Side-chain preferences of a nanobody against Asl7359

The binder covers a mostly helical surface of the Nostocaceae protein Asl7359, where exposed hydrophobic side chains lie among acidic and polar ones. Every structure and binding effect described here is predicted by computation, and none is measured.

Target sequence: MNNTTKNTLSSEMSDEDWFNLGKSDAWAGKPKTPPEQDAQAASMYDLGYAEGEITHSPTQTPKAQQ

Starting nanobody: QVQLVESGGGLVQPGGSLRLSCAASGIIFSRAVMGWYRQAPGKQRELVARSITKSLINYADSVKGRFTISRDNDKSTVYLQMNSLKPEDTAVYYCNIWYVDQSTGRPGDSWGQGTQVTVSS

This is the structural model for those sequences.
């Protein structure tokens, strides 16, 4: 999802969606590109991205064996 | 400057309940990830519960089903309802707030001073 598409979708996505998108972007090695027109969404994206930088993608062994 | 004030700890019997509170100031609360960590004597600090949003929540396996994290953004407060308490839950409980610093645009976090929870007969 590029920055223009993110700005178009900001009112349609939840805080959960933004956090998870930021995490997914970091796992994919994409540049950090928060939505520009929604400070709430941008904050959630930025925190998700930061978490993605310190965790591993879903293709890694899960932290719990359950 | 972010400030965190925990309250609600104390001494309780096994099977009892406590509700911890953490009031935060100096941040936009709706833009923060909030959590509770605990540290027992001689052990490392461990995650108990983390509220990423009101509905996206992580619990440690050892507390799932017994503890409930919730937040009130209007009061800038995060809560931990602890039910069915066990002696193993005895620890100092710390509030943690993880947020984007508005002046730098970078993530930062803050820790409370801790509140003692003691579960003993």
């Amino acid at each position: 999802m590029n920055n223009t598409t993110k700005n178009t979708l900001s009112s349609e996505m939840s805080d959960e969606d933004w956090f998870n998108l930021g995490k997914s972007d970091a796992w994919a090695g994409k540049p950090k590109t928060p939505p520009e027109q929604d400070a709430q969404a941008a904050s959630m994206y930025d925190l998700g991205y930061a978490e993605g930088e310190i965790t591993h993608s879903p293709t890694q062994t899960p932290k719990a064996q359950q | 400057q972010v400030q965190l004030v925990e309250s609600g700890g104390g001494l309780v019997q096994p099977g009892g309940s406590l509700r911890l509170s953490c009031a935060a100031s100096g941040i936009i609360f709706s833009r923060a990830v909030m959590g509770w960590y605990r540290q027992a004597p001689g052990k490392q600090r461990e995650l108990v519960a983390r509220s990423i949003t009101k509905s996206l929540i992580n619990y440690a396996d050892s507390v799932k089903g017994r503890f409930t994290i919730s937040r009130d953004n209007d009061k800038s407060t995060v809560y931990l309802q602890m039910n069915s308490l066990k002696p193993e839950d005895t620890a100092v409980y710390y509030c943690n707030i993880w947020y984007v610093d508005q002046s730098t645009g970078r993530p930062g976090d803050s820790w409370g001073q801790g509140t003692q929870v003691t579960v003993s007969s």

Numbering is sequential along each chain and follows no antibody scheme. Initially, the binder's CDR1 hydrogen-bonds to target Q40 through S30 and rests on A39 and S43 through R31. In CDR2, R50 forms a salt bridge with target E51, I52 lies against F19, and T53, S55 and L56 gather around E16. CDR3 covers target L47 and A50 with W98, V100 and P107. Swaps always refer to the binder, and each trial is compared with the parent, the best design up to that point.

1. A32→W scores as a loss in predicted binding. The small CDR1 alanine only grazes target M44, and with tryptophan there the binder has no reliable pose. A large indole may not fit so near the helix, although no dependable contacts are available to confirm this.

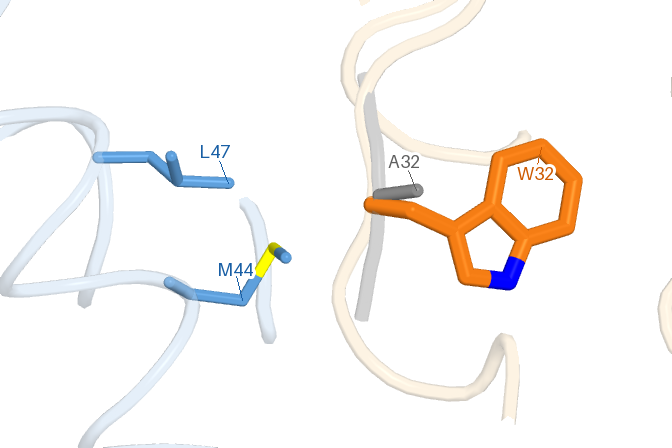
A32→W overlaid on the parent's pose near target M44 and L47, with the old side chain gray, the new one orange and target residues blue. Throughout, dashed lines are the polar contacts of just the one model drawn; the discussion ignores those that don't recur across predictions.

2. Carrying V33→L/R50→K/Y99→E/V100→A, the binder is predicted to bind more weakly than the parent. Its placement becomes uncertain. Lysine keeps the charge with which R50 pairs with target E51 but changes the geometry, alanine offers target L47 less surface than V100 does, and glutamate brings negative charge toward an acidic face. Any of these could contribute.

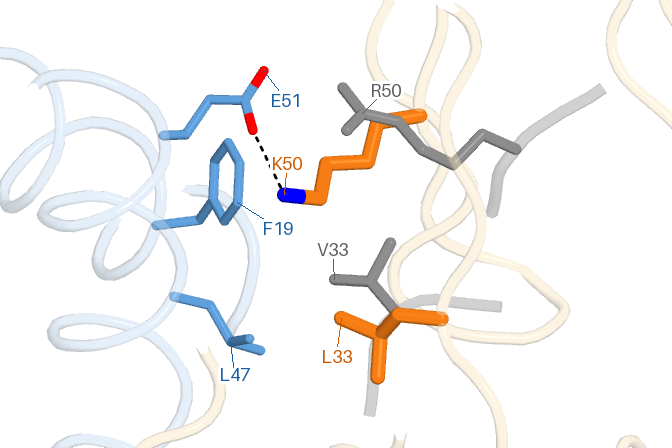
R50→K and V33→L with target F19, L47 and E51.

3. The variant V33→A/S55→N/L56→V/G105→I is expected to lower affinity. No trustworthy pose emerges. In the parent, S55 and the L56 backbone hydrogen-bond to target E16, so reshaping these neighbours may unsettle CDR2. Shrinking V33, near target F19 and L47, or stiffening CDR3 at G105 could also be responsible.

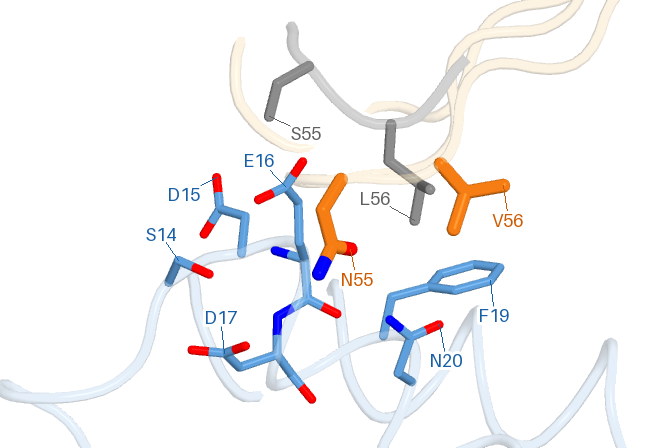
L56→V and S55→N overlaid on the parent's pose, around target E16, F19 and N20.

4. For R50→S/Y99→F/V100→I, computed affinity declines from the parent's. The model cannot settle on a pose. Serine is too short and lacks the charge to reproduce the bridge from R50 to target E51, which makes it a likelier cause than the conservative CDR3 swaps beside target L47.

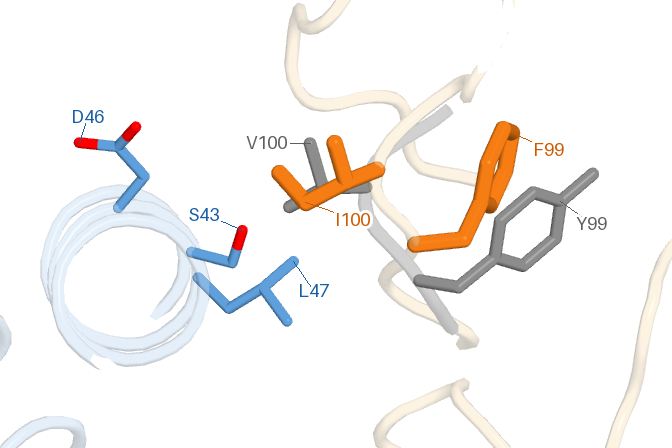
V100→I and Y99→F beside target S43, D46 and L47.

5. V33→I/L56→M/V100→I scores as a predicted gain and becomes the parent. I33 packs against target F19 and L47, which valine only brushes. M56 gives up the backbone hydrogen bond to target E16 but lies against both E16 and F19. I100 adds target D46 to its L47 contact, and the unchanged W98 now reaches I54. Slightly longer nonpolar side chains appear to fill the interface better, though the credit is shared. V100→I also occurs in trial 4, so it does not guarantee a gain.

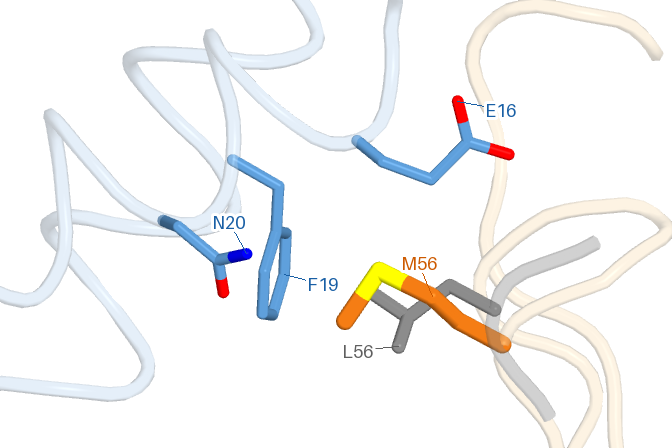
L56→M beside target E16, F19 and N20.

6. With T53→R/W98→Y/Y99→L, the modelled interaction is far weaker than the parent's. The binder loses its defined pose. In the parent, T53 fits against target D15 and E16 and hydrogen-bonds to the latter, while W98 spans L47, A50, E51 and I54. Arginine suits the acidic patch in charge but may be too long to replace threonine; the CDR3 swaps cannot be excluded.

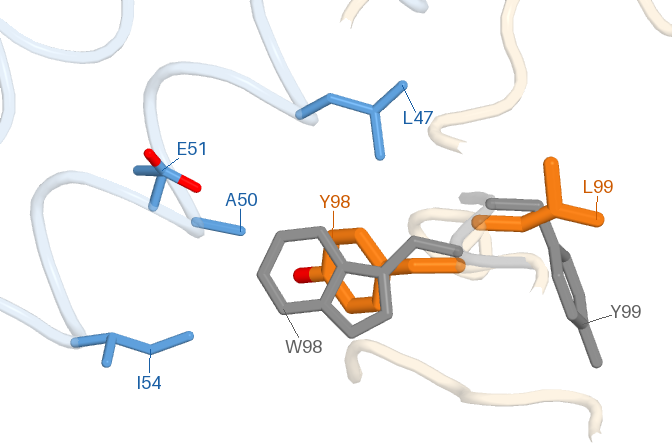
W98→Y and Y99→L overlaid on the parent's pose, with target L47, A50, E51 and I54.

7. The variant S30→Y/S55→M/M56→L/G105→D is predicted to reduce affinity sharply. Its pose is unresolved. The swaps replace the serines that hydrogen-bond to target Q40 and E16, undo the methionine against F19, and alter a glycine whose backbone bonds to target K32 in this parent. Disturbing several polar anchors together plausibly explains the size of the loss.

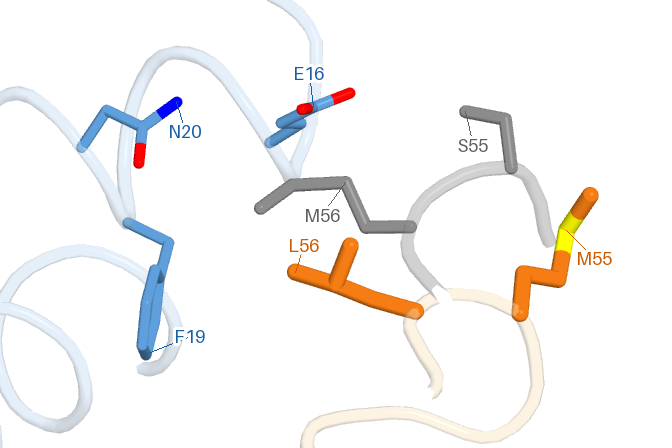
M56→L and S55→M near target E16, F19 and N20.

8. For W98→R, computed affinity improves on the parent's, and the swap is carried forward. Tryptophan's broad packing on target L47, A50, E51 and I54 gives way to light contact with L47 and A50, so the contacts do not explain the gain. A positive charge may suit the acidic surroundings, but no salt bridge appears here.

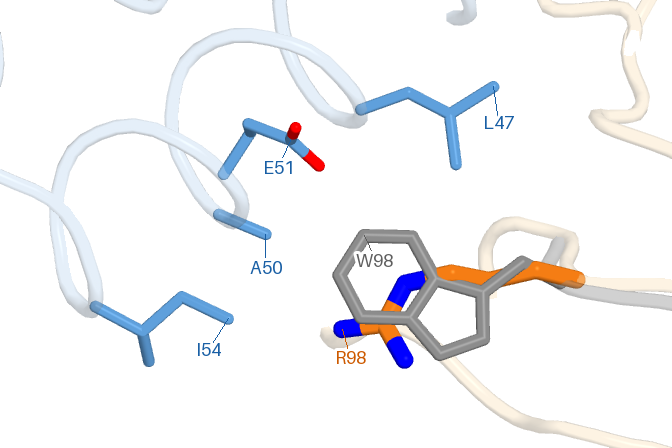
W98→R with target L47, A50, E51 and I54.

9. Y99→H scores as about neutral in predicted binding, and the parent stays. Both rings merely skim target L47, suggesting that this CDR3 position contributes little directly to the interface.

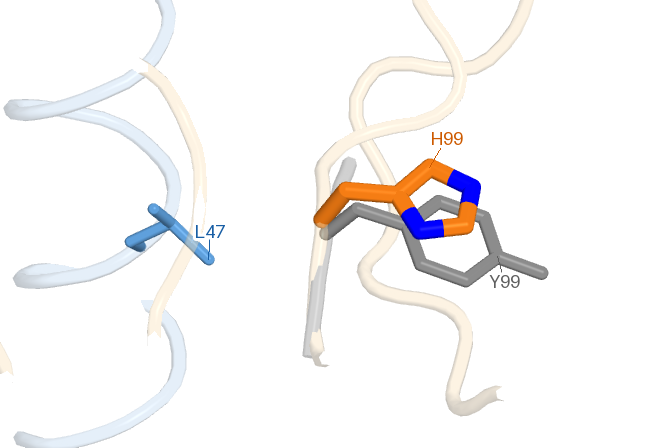
Y99→H next to target L47.

10. Carrying A32→S, the binder roughly matches the parent in modelled strength, and the swap is not kept. Serine, like alanine in this parent, makes only glancing contact with target L47. Taken with trial 1, this suggests that position 32 tolerates a hydroxyl but not a bulky ring.

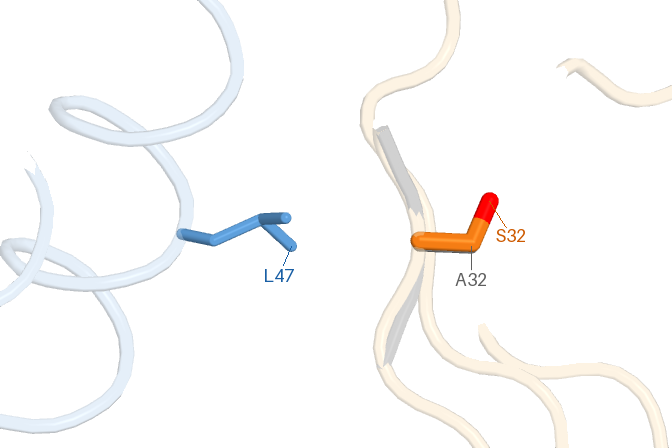
A32→S near target L47, with the parent overlaid on the new pose.

11. The variant R31→Y/A32→W/I100→R is expected to lower affinity greatly. R100 forms a salt bridge with target D46 and packs against A42 and S43, but leaves L47. Y31 lies on target Q40 and M44 without arginine's hydrogen bond to Q40, and W32 finds no lasting contact. The binder's S30 also loses its bonds to Q40, and I33 its packing on F19. The new salt bridge apparently cannot repay this disruption, and A32→W is already unfavorable alone.

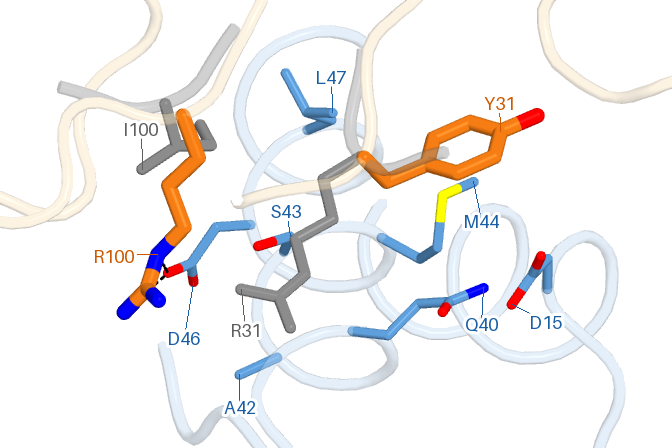
R31→Y and I100→R with target Q40, S43, M44, D46 and L47.

12. For S55→Y/M56→W/P107→F, predicted affinity falls far below the parent's. W56 still covers target E16 and F19, and F107 extends from A50 to I54, but Y55 loses serine's hydrogen bond to E16. The binder shifts, gaining a salt bridge from R98 to target E51 while S30 and R31 lose their hydrogen bonds to Q40. The added aromatic bulk probably displaces it from its polar anchors.

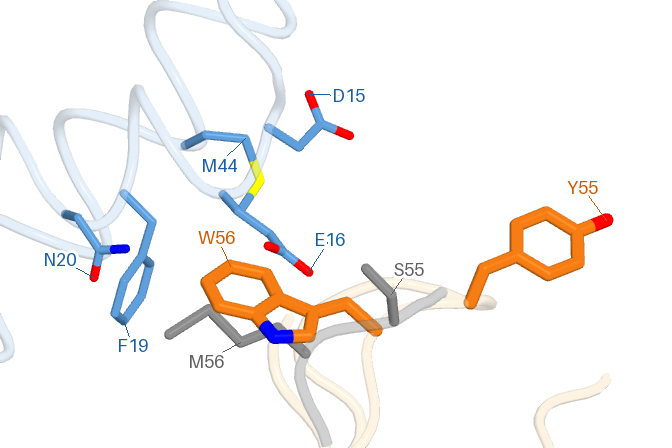
M56→W and S55→Y around target E16, F19 and N20.

13. M34→V/N58→E/P107→A/G108→V scores as a predicted gain, and all four swaps pass into the parent. The contacts offer no explanation. V34 and V108, like their predecessors, make no consistent target contact; A107 only brushes target L47 and A50, whereas proline packs on A50; and E58 sits near the like-charged target E51. The binder's R31 also loses its hydrogen bond to Q40. An effect on the shape of the binder's loops is possible but unproven.

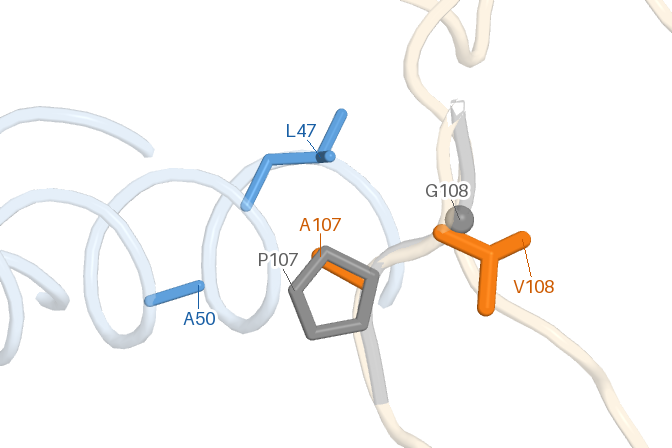
P107→A and G108→V near target L47 and A50.

14. With S30→Q/R50→N/I52→Y, the computed interaction is weaker than the parent's. Q30 keeps the backbone hydrogen bond to target Q40 but not serine's side-chain bond, and N50 loses the salt bridge to target E51. Y52 packs on target F19 as isoleucine does. R31 regains its bond to Q40 and E58 no longer lies close to E51, yet these changes seem not to offset the lost polar contacts.

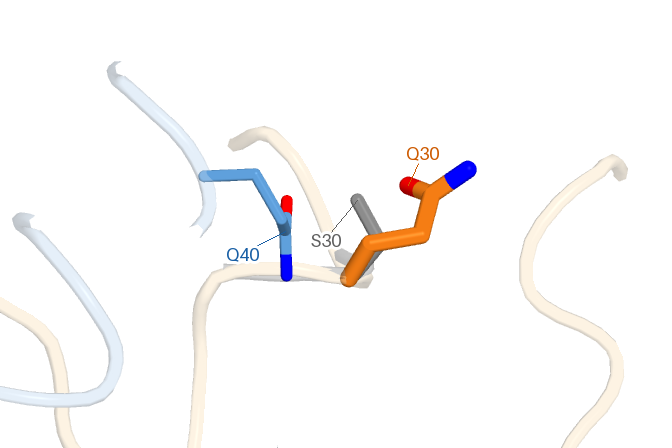
S30→Q beside target Q40.

15. The variant S30→F/R98→Y/R106→L is predicted to lower affinity substantially. F30 keeps the backbone bond to target Q40 but trades the hydroxyl's hydrogen bond for packing. Y98 rests on target L47, and L106 loses arginine's faint contact with target K32. Removing two positive charges opposite an acidic target may add to the cost at position 30. As in trial 8, closer packing at position 98 does not accompany better predicted binding.

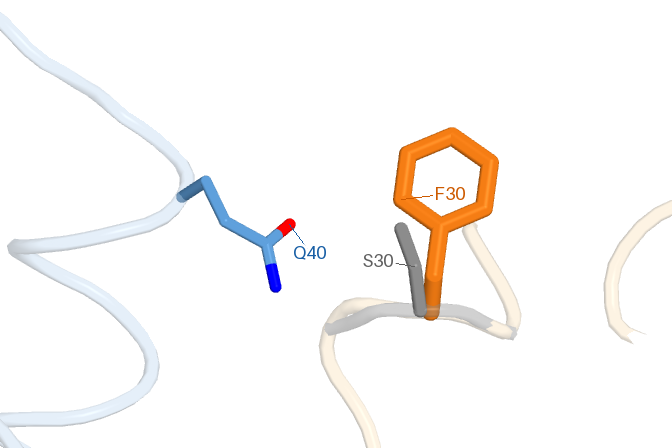
S30→F at target Q40, with the parent overlaid on the new pose.

16. For Y99→R/S103→T/A107→P, modelled affinity shows little departure from the parent's, which is retained. R99 skims target L47 as tyrosine does, T103 remains off the interface, and P107 restores packing on target A50. The binder's R98 settles onto L47 and E58 is no longer close to E51, while R106 bridges to target E53 but approaches the like-charged K32. These effects may be small or may cancel.

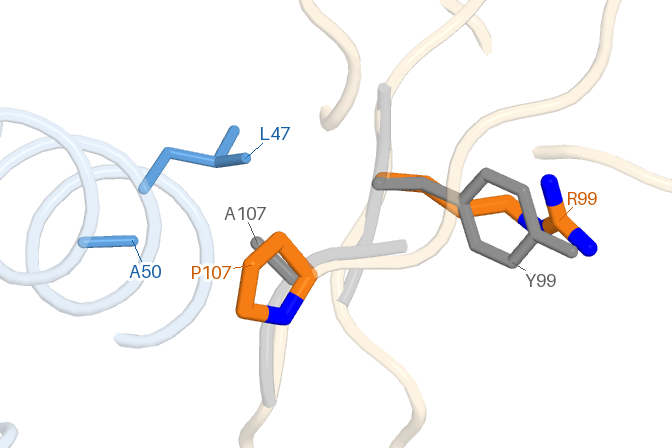
A107→P and Y99→R with target L47 and A50.

The best design overall is the one from trial 13, which carries V33→I/M34→V/L56→M/N58→E/W98→R/V100→I/P107→A/G108→V. It is predicted to bind far better than the starting nanobody, with a confidently modelled interface.

Final nanobody: QVQLVESGGGLVQPGGSLRLSCAASGIIFSRAIVGWYRQAPGKQRELVARSITKSMIEYADSVKGRFTISRDNDKSTVYLQMNSLKPEDTAVYYCNIRYIDQSTGRAVDSWGQGTQVTVSS

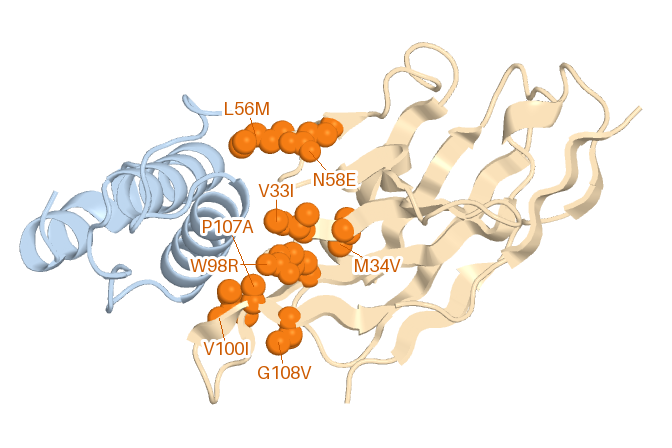
The final complex, with the target pale blue, the binder pale orange and side chains that differ from the start as orange spheres.

Against this target, the predictions favor moderate nonpolar packing held in place by polar anchors. Binder I33, I52, M56 and I100 cover target F19 and L47. Small hydroxyl side chains suit position 30, facing target Q40, and positions 53 and 55, facing E16. R50 pairs with target E51, R31 rests on the helix around Q40, and the G105 backbone bonds to K32. Every variant replacing S30, R50, T53 or S55 has weaker predicted binding, although none changes those residues alone.

Single swaps support arginine over tryptophan at position 98 and a small residue at position 32, while position 99 appears tolerant. The predictions argue against a bulky residue at 32, against crowding the Q40 and E16 sites with large side chains, and against gaining a new salt bridge or broader packing at the expense of the existing anchors.